Interviewer: The starting design is an antibody Fv against a bacterial transcriptional regulator of the HxlR family.

The target is: MPTKEVCCPVEVTLKIIGGRWKVLIIHHLLNGTMRFNELQRSLTGITHRTLSRQLREMEMHQLIVRNNFNEIPPRVEYSLSPLGHSLKTILLSMDEWGRKYSAVAK

The starting design is: VH: QVQLVQSGAEVKKPGASVKVSCKASGYTFTDYAMHWVRQAPGQGLEWMGYIVTEIGITKYNEKFKGKATMTSDTSASTAYMELSSLRSDDTAVYYCARAIKGPLSFQYWGQGTTVTVSS VL: DIVMTQSPSTLSASVGDRVTITCKASQSIDDDLAWYQQKPGKAPKLLISDANELQSGVPSRFSGSGSGTEFTLTISSLQPDDFATYFCQQTYQIQTTFGQGTKLEIK

Backbone model:
């Protein structure tokens, strides 16, 4: 007999993309490749250390690809992996729900 | 308290395989990746790869692709690493390790498993 | 791969000495550096993460500093328990790498 604990697939998703920042990072990267500083500027209030840790976890989960170009000055860029791109439909649904809620709560 | 307990020492002939286990306790196994690190006799430490225990995604150091296979059994809170086609230069101590949440700094280590490959 | 180079390879010191071990990275790794202590036959023990974040239970005589490409581990007053091999590790990339080690021996 299934229980609320058997709703584990949603919990897995939350563990992978949950928290304050990961969904926002994916959302920005849906629009293309970004450098670390570009991401940081687009994420109001995030510290360098926090962004670095978020990106590291996302890279470990293979949601993003970190490209370290051997240039002077150094260039590091982030993009979504194929797995990361597969989250697009989920993010669009979250956007749609958020827009509807904002219109009601005004 | 967090513990990582590895399987015992193994002596193997060249061409054989070995599967090392790492049983975790004292934390939620699926909340952390499990890493593997080797140390050849008299040598430094060499990162081999990790498995994301929640979903089974693996990442290998290129040096060990085709040599190492990492798996886990979430019901047993146990990670495994299998080494195939063993050669004498695979002789080393193999550690499982768990990082601090976020950074790749390894806070917890297994006791190590010595794998010896000799003719 | 990012190459981590430690100096010196071997260091002889006496109890009570202040010792410094250096680790250099082949490229900037920001502050993404860890330090470990390893005694013979034992697994490494994490001392410091993120260049200067002392781990719980590690004596305050241990400290780390540096950023970019050059880092140091300092033991302010060496104790008998501190004779061991020390390793640095860059945690800047998923492909993490370790220095070759520094053996700290009693003089």
């Amino acid at each position: 007999m299934p229980t609320k604990e058997v709703c584990c697939p949603v919990e897995v998703t939350l563990k992978i993309i949950g928290g304050r920042w990961k969904v926002l990072i994916i959302h920005h990267l849906l629009n293309g490749t970004m450098r670390f500083n570009e991401l940081q500027r687009s994420l109001t209030g995030i510290t360098h250390r926090t962004l670095s840790r978020q990106l590291r976890e996302m890279e470990m989960h293979q949601l993003i690809v970190r490209n370290n170009f051997n240039e002077i000055p150094p260039r590091v860029e982030y993009s979504l992996s194929p797995l990361g791109h597969s989250l697009k439909t989920i993010l669009l649904s979250m956007d749609e729900w958020g827009r509807k809620y904002s219109a009601v709560a005004k | 308290q967090v513990q990582l307990v590895q399987s015992g020492a193994e002596v193997k002939k060249p061409g054989a395989s070995v599967k090392v286990s790492c049983k975790a306790s004292g934390y939620t196994f699926t909340d952390y990746a499990m890493h593997w690190v080797r140390q050849a006799p008299g040598q430094g430490l060499e990162w081999m790869g990790y498995i994301v225990t929640e979903i089974g995604i693996t990442k290998y150091n290129e040096k060990f692709k085709g040599k190492a296979t990492m798996t886990s059994d979430t019901s047993a809170s146990t990670a495994y690493m299998e080494l195939s086609s063993l050669r004498s230069d695979d002789t080393a101590v193999y550690y499982c390790a768990r990082a601090i949440k976020g950074p790749l700094s390894f806070q917890y280590w297994g006791q190590g498993t010595t794998v010896t490959v000799s003719s | 791969d990012i190459v981590m180079t430690q100096s010196p390879s071997t260091l002889s010191a006496s109890v009570g000495d202040r010792v410094t071990i250096t680790c250099k990275a082949s490229q900037s790794i920001d502050d993404d550096l860890a330090w470990y202590q390893q005694k013979p036959g034992k697994a490494p023990k994490l001392l410091i993460s993120d260049a200067n974040e002392l781990q719980s239970g590690v004596p305050s005589r241990f400290s780390g500093s540096g950023s970019g490409t050059e880092f140091t581990l300092t033991i302010s007053s060496l104790q008998p328990d501190d004779f061991a091999t020390y390793f640095c590790q860059q945690t800047y990339q998923i492909q993490t790498t370790f220095g070759q080690g520094t053996k700290l021996e009693i003089k």

How does it sit?

Designer: All structures and binding effects here are computed predictions, not laboratory measurements. Numbering runs sequentially along each chain, and residues without a chain label are the target's.

The interface centres on a target helix. Heavy-chain Tyr50 lies against Met60, while heavy-chain Leu104 and light-chain Ile94 reach both Met60 and Arg56. Nearby, heavy-chain Val52 meets His61, heavy-chain Ile57 meets Gln62, and light-chain Tyr92 rests on Arg66 in a strand. Salt bridges join heavy-chain Asp31 and Glu54 to Lys15, and light-chain Asp50 to Arg49 and Arg53.

Interviewer: Light-chain Tyr92 also hydrogen-bonds to Arg66 and, through its backbone, to Arg56. Is binding impaired by swapping Tyr92 to Leu?

Designer: No, it's predicted to be preserved, and the start remains the working design. Leucine only grazes those arginines, but heavy-chain Gly102 gains a backbone hydrogen bond to Glu57 and heavy-chain Pro103 meets Arg53, which may compensate.

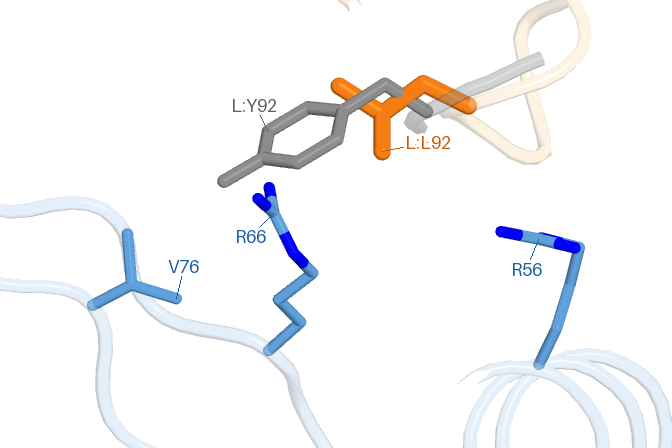
Light-chain Tyr92 to Leu, with the old side chain gray, the new one orange, and target Arg56, Arg66 and Val76 blue. The close-ups each come from a single predicted structure, whose polar contacts are dashed; the text goes by what most predictions agree on, which may be fewer bonds.

Interviewer: Light-chain Ile94 sits against Arg56, Glu59 and Met60. With Ile94 to His, would the antibody hold on more firmly?

Designer: No, far less firmly, by prediction. No reliable pose emerges, so I can only infer that a polar ring suits this spot poorly.

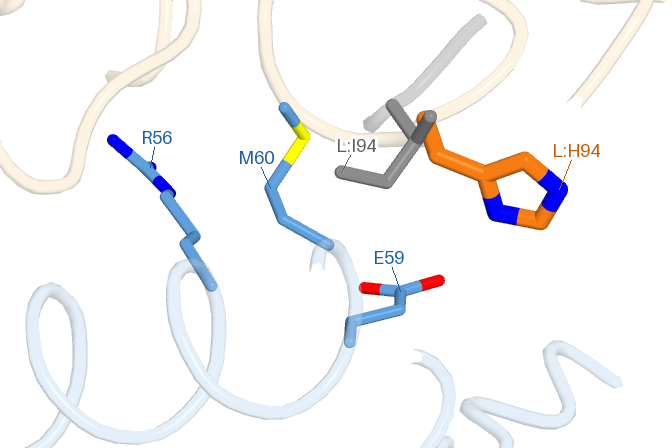
Light-chain Ile94 to His, beside target Arg56, Glu59 and Met60.

Interviewer: Light-chain Gln93 only brushes Arg56, Arg66 and Asn68. Is the Gln93 to Glu mutant a poorer binder than the working design?

Designer: No, it's a better predicted binder and becomes the working design. The glutamate hydrogen-bonds to Asn68, as does light-chain Gln27. Heavy-chain Glu54 and Ile55 settle against Lys15 and Ile16 respectively. Securing Asn68 plausibly outweighs the losses: heavy-chain Leu104 leaves Met60, and light-chain Tyr92 loses its side-chain hydrogen bond to Arg66.

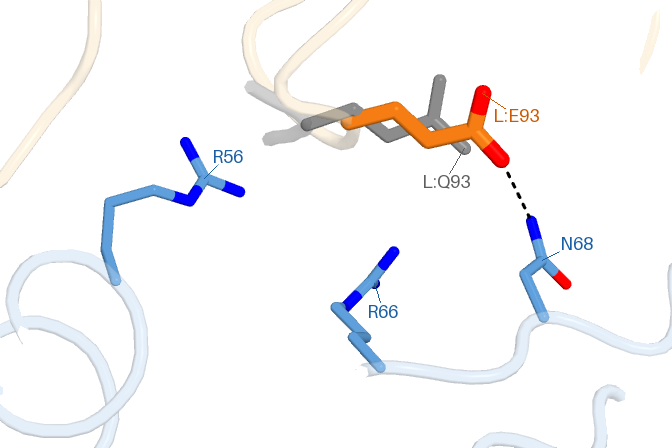
Light-chain Gln93 to Glu, beside target Arg56, Arg66 and Asn68.

Interviewer: Heavy-chain Leu104 still leans on Arg56. Does the antibody bind better with Leu104 to Tyr?

Designer: No, predicted binding is far worse. There's no trustworthy pose to inspect, but the larger, rigid ring may not fit where leucine does.

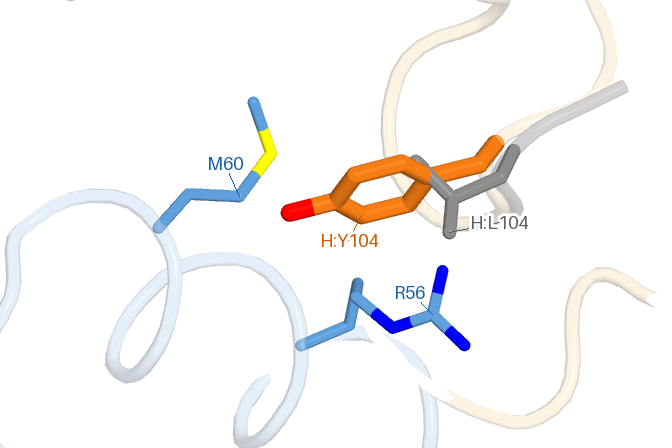
Heavy-chain Leu104 to Tyr, near target Arg56 and Met60.

Interviewer: Take heavy-chain Ala33 to Trp, Val52 to Thr and Ile55 to Leu, plus light-chain Tyr92 to Trp. Beforehand, the alanine skims Met60, the valine contacts His61, the isoleucine contacts Ile16, and the tyrosine's backbone bonds to Arg56 and Arg66. Would the combination disrupt binding?

Designer: Yes, computed binding weakens. Heavy-chain Trp33 lies against Glu57, Met60 and His61, light-chain Trp92 adds packing with Arg66, Asn68 and Val76, and the other swapped positions keep their partners. Light-chain Gln27 loses its bond to Asn68, but the contacts don't clearly explain the decline, and no single swap can be blamed.

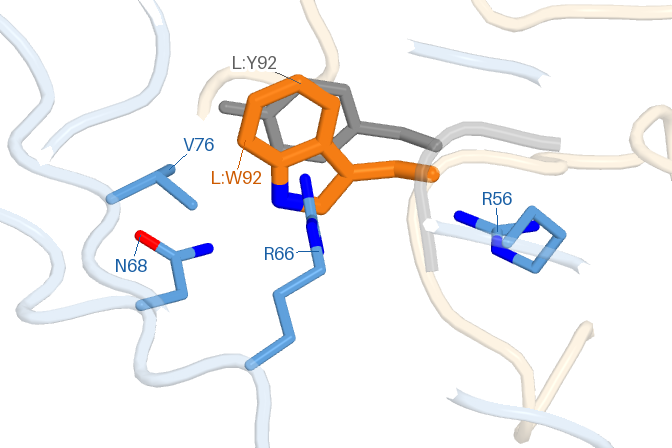
Light-chain Tyr92 to Trp, with target Arg56, Arg66, Asn68 and Val76.

Interviewer: Heavy-chain Tyr50 presses against Met60 and hydrogen-bonds to that residue's backbone. Is binding impaired by Tyr50 to Met?

Designer: Yes, severely in the prediction, which gives no dependable pose. Methionine has neither the ring nor the hydroxyl, so either loss could matter.

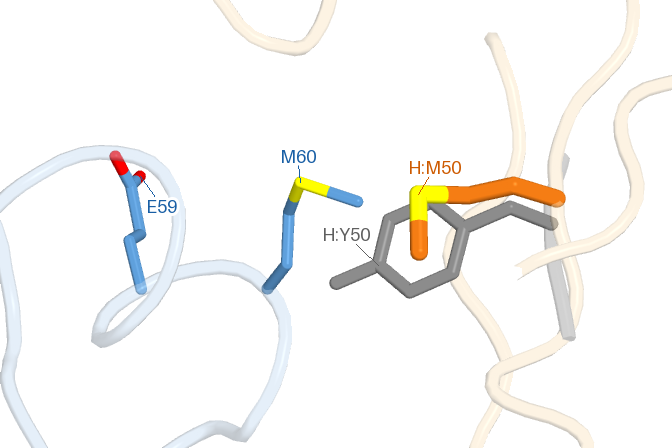
Heavy-chain Tyr50 to Met, near target Glu59 and Met60.

Interviewer: Heavy-chain Ile57 rests on His61 and Gln62. Would Ile57 to Asn give a firmer hold?

Designer: No, the modelled hold is weaker. Asparagine hydrogen-bonds to the backbone of Met60 but gives up the packing. That bond probably doesn't repay the lost nonpolar contact and the cost of stripping water from an amide.

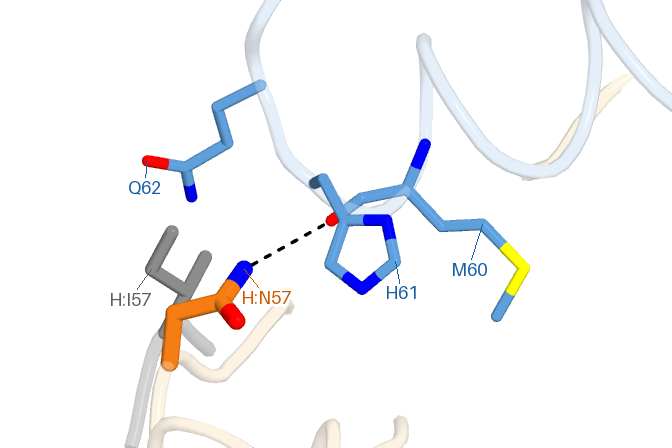
Heavy-chain Ile57 to Asn, beside target Met60, His61 and Gln62.

Interviewer: Light-chain Glu93 hydrogen-bonds to Asn68. Is the Glu93 to Asp mutant a poorer binder?

Designer: Yes, it's predicted to be poorer. Aspartate loses that bond and sits near the similarly negative Glu59, while light-chain Ile94 slips off Arg56. Some earlier contacts with Met60 and Arg66 return, but the acid apparently needs glutamate's extra carbon to reach its partner.

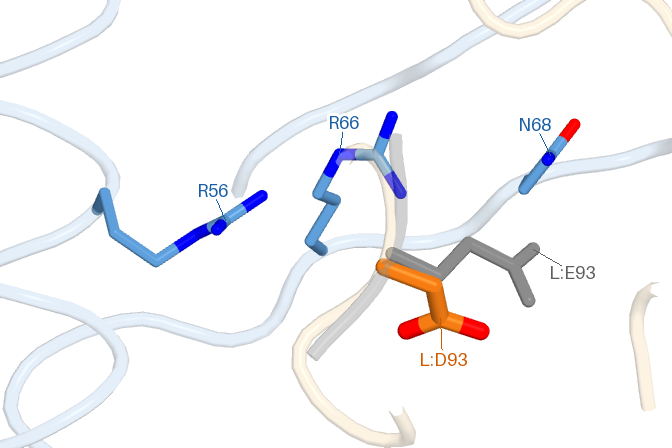
Light-chain Glu93 to Asp, with target Arg56, Arg66 and Asn68.

Interviewer: Back to light-chain Ile94, against Arg56, Glu59 and Met60. Is binding better with Ile94 to Thr?

Designer: No, it's computed to be much worse, without a credible pose. Threonine branches like isoleucine but is smaller and polar. Alongside the histidine result, that suggests a need for a well-fitting hydrocarbon side chain.

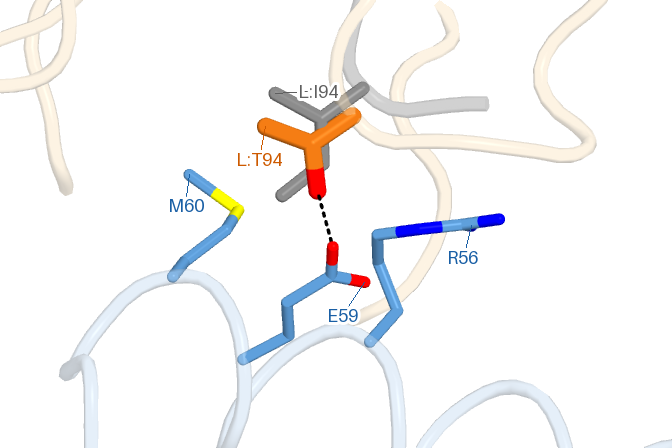
Light-chain Ile94 to Thr, near target Arg56, Glu59 and Met60.

Interviewer: Light-chain Tyr92 bonds through its backbone to Arg56 and Arg66. Would Tyr92 to Asp disrupt binding?

Designer: Yes, predicted binding suffers. Aspartate forms a salt bridge with Arg66, yet light-chain Gln27 and Glu93 both lose their hydrogen bonds to Asn68. The new charge pair may draw the loop out of a more useful arrangement.

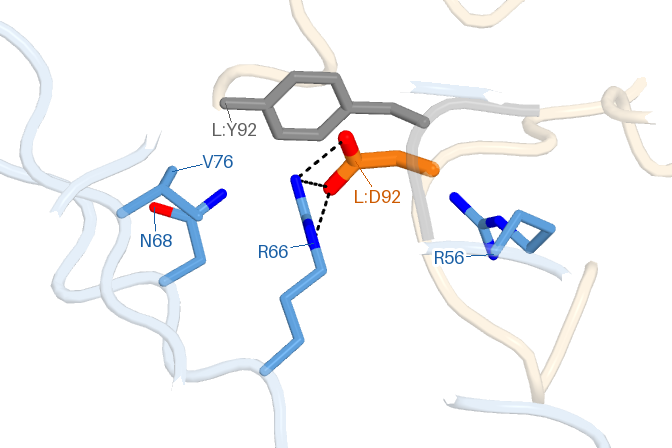
Light-chain Tyr92 to Asp, with target Arg56, Arg66, Asn68 and Val76.

Interviewer: Heavy-chain Glu54 lies against Lys15. Is binding impaired by Glu54 to Leu?

Designer: Not at all; it's predicted to be enhanced, and the swap joins light-chain Glu93 in the working design. Leucine covers both Lys15 and Ile16, while heavy-chain Pro103 meets Arg53 and heavy-chain Leu104 regains Met60. Lysine has a long hydrocarbon stem, and beside an isoleucine it probably offers a greasy patch despite its charged tip.

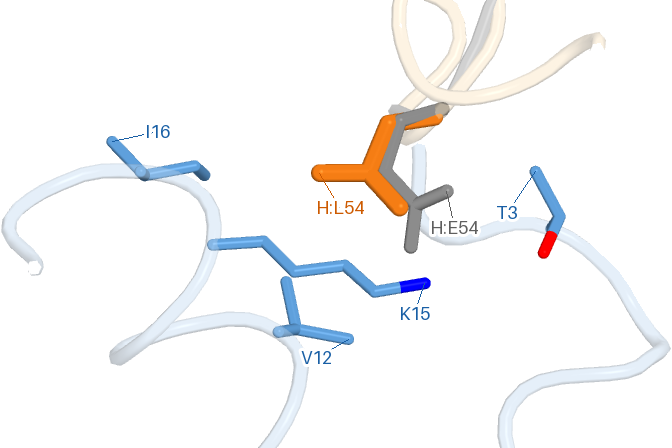
Heavy-chain Glu54 to Leu, with target Thr3, Val12, Lys15 and Ile16.

Interviewer: Heavy-chain Thr58 makes a backbone hydrogen bond to Gln62. With Thr58 to Lys, would the antibody hold on more firmly?

Designer: No, about as firmly as before in the prediction, so threonine stays. The bond persists, presumably because it doesn't depend on the side chain.

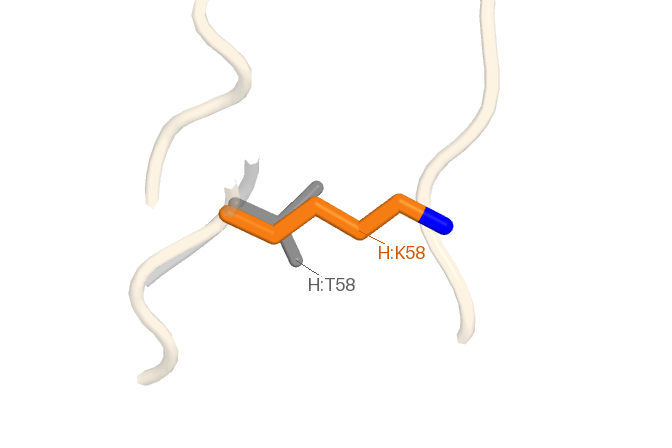
Heavy-chain Thr58 to Lys, with no target residue close enough to be drawn.

Interviewer: Light-chain Glu93 still bonds to Asn68. Is the Glu93 to Leu mutant a poorer binder than the working design?

Designer: Yes, it's modelled as poorer. Leucine merely brushes Arg66, and light-chain Gln27 also lets go of Asn68. A new salt bridge from light-chain Asp32 to Arg56 apparently can't make up for those hydrogen bonds.

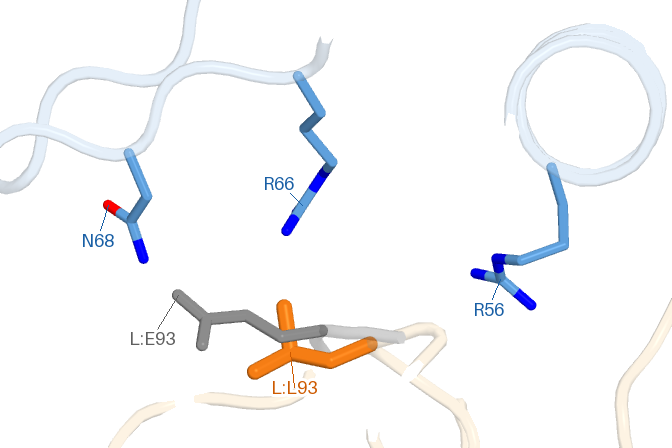
Light-chain Glu93 to Leu, beside target Arg56, Arg66 and Asn68.

Interviewer: Now combine heavy-chain Tyr50 to Val and Ile57 to Asn with light-chain Tyr92 to Thr and Ile94 to Tyr. The old heavy-chain pair contacts Met60, His61 and Gln62, and the light-chain pair Arg56, Glu59, Met60 and Arg66. Does this mutant bind better?

Designer: No, it's predicted to be far worse, and its placement is uncertain. The effects can't be separated, though heavy-chain Asn57 is unfavorable alone, and heavy-chain 50 and light-chain 94 are both sensitive to other swaps.

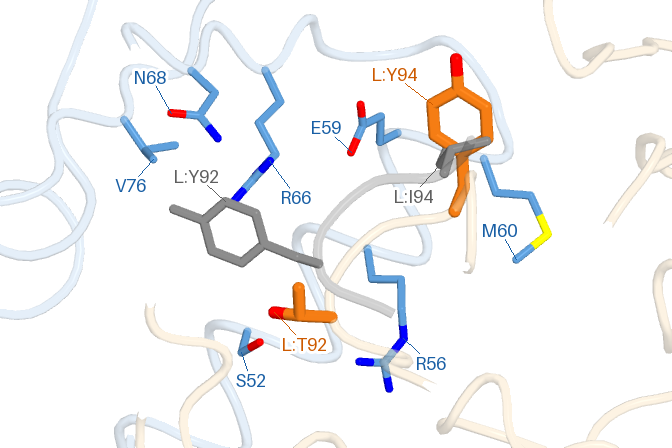
Light-chain Ile94 to Tyr and Tyr92 to Thr, with target residues including Arg56, Glu59, Met60 and Arg66.

Interviewer: Heavy-chain Leu54 covers Lys15 and Ile16. Would Leu54 to Ala disrupt binding?

Designer: Yes, computed binding drops. Alanine scarcely reaches Lys15 and loses Ile16, and light-chain Gln27 comes away from Asn70. Being nonpolar seems insufficient without the length to span the patch.

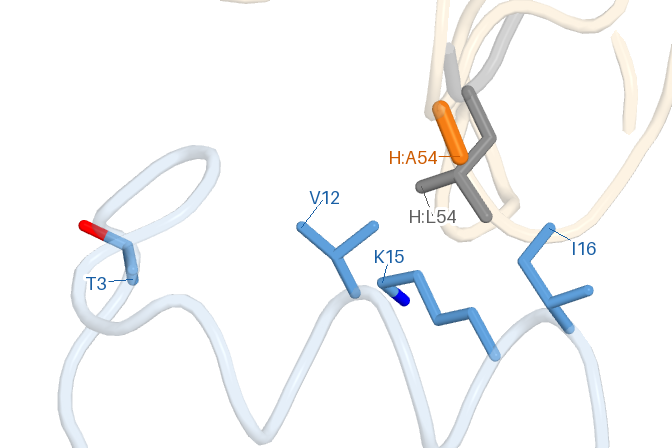
Heavy-chain Leu54 to Ala, with target Thr3, Val12, Lys15 and Ile16.

Interviewer: Consider heavy-chain Ile57 to Leu, Gly102 to Asp and Pro103 to Thr, with light-chain Gln95 to Thr. The isoleucine rests on His61 and Gln62, the glycine skims Arg53, Arg56 and Glu57, the proline meets Arg53, and the glutamine has no lasting target contact. Is binding impaired?

Designer: No, it's predicted to be enhanced, and all four enter the working design. Heavy-chain Leu57 keeps the same partners, heavy-chain Asp102 lies against Arg53 and Glu57, heavy-chain Thr103 only grazes Arg53, and light-chain Thr95 has no steady partner.

The contacts don't readily explain the gain. The aspartate brings like charge close to Glu57, and packing is lost between heavy-chain Ile55 and Ile16, heavy-chain Leu104 and Met60, and light-chain Ile94 and Arg56. No individual swap can take the credit.

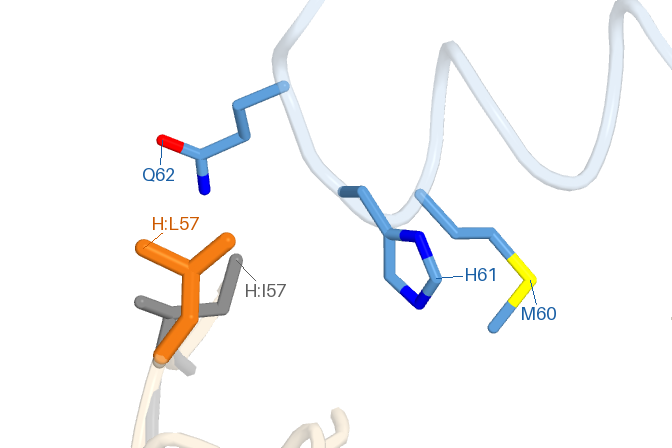
Heavy-chain Ile57 to Leu, beside target Met60, His61 and Gln62.

Interviewer: Light-chain Tyr92 lies against Arg66, with backbone bonds to it and Arg56. Would Tyr92 to Glu give a firmer hold?

Designer: No, the expected hold is weaker, so tyrosine stays. Glutamate forms a salt bridge with Arg66, and light-chain Gln27 gains a hydrogen bond to Asn70, but light-chain Gln27 and Glu93 both release Asn68. This echoes aspartate, suggesting that an acid here costs more at Asn68 than it earns at Arg66.

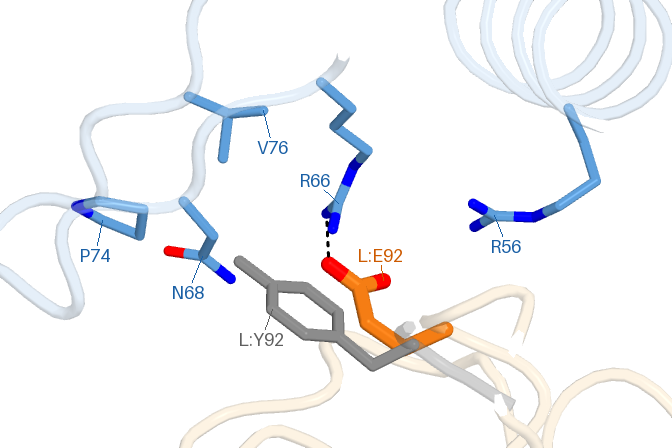
Light-chain Tyr92 to Glu, with target Arg56, Arg66, Asn68, Pro74 and Val76.

Interviewer: Which design comes out best overall?

Designer: The one carrying heavy-chain Leu54, Leu57, Asp102 and Thr103 with light-chain Glu93 and Thr95. It's predicted to bind far better than the start, with a confidently modelled interface.

Its sequence is: VH: QVQLVQSGAEVKKPGASVKVSCKASGYTFTDYAMHWVRQAPGQGLEWMGYIVTLIGLTKYNEKFKGKATMTSDTSASTAYMELSSLRSDDTAVYYCARAIKDTLSFQYWGQGTTVTVSS VL: DIVMTQSPSTLSASVGDRVTITCKASQSIDDDLAWYQQKPGKAPKLLISDANELQSGVPSRFSGSGSGTEFTLTISSLQPDDFATYFCQQTYEITTTFGQGTKLEIK

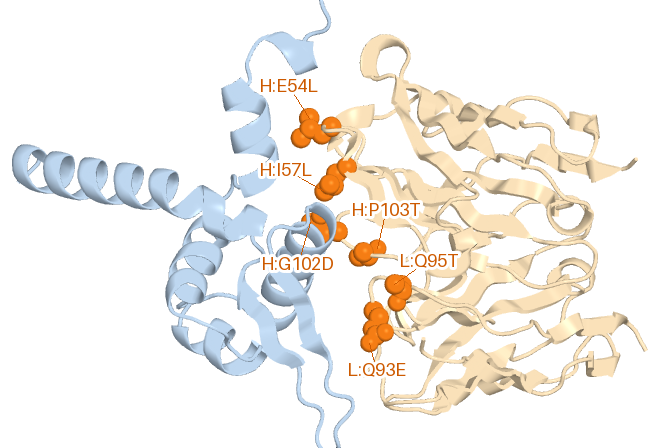
The whole final complex, with the target pale blue, the antibody pale orange, and side chains that differ from the start as orange spheres.

Interviewer: So what does this target want from a binder?

Designer: Around Arg56 and Met60, the predictions favor a core of heavy-chain Tyr50, with its ring and hydroxyl, and the aliphatic heavy-chain Leu104 and light-chain Ile94. Every replacement tried there is strongly disfavored. On one flank, they favor a leucine-sized nonpolar side chain at heavy-chain 54 for Lys15 and Ile16, and leucine or isoleucine at heavy-chain 57 for His61 and Gln62. On the other, they favor glutamate at light-chain 93, long and polar enough to join light-chain Gln27 in bonding to Asn68. Heavy-chain 58 works through its backbone and tolerates lysine, while heavy-chain Leu57, Asp102 and Thr103 and light-chain Thr95 are supported only as a set.

The predictions argue against an acid at light-chain 92, against shortening light-chain 93 or heavy-chain 54 to aspartate and alanine respectively, and against asparagine at heavy-chain 57. They favor keeping the nonpolar packing and the hydrogen bonds to Asn68 over trading either for a new polar contact.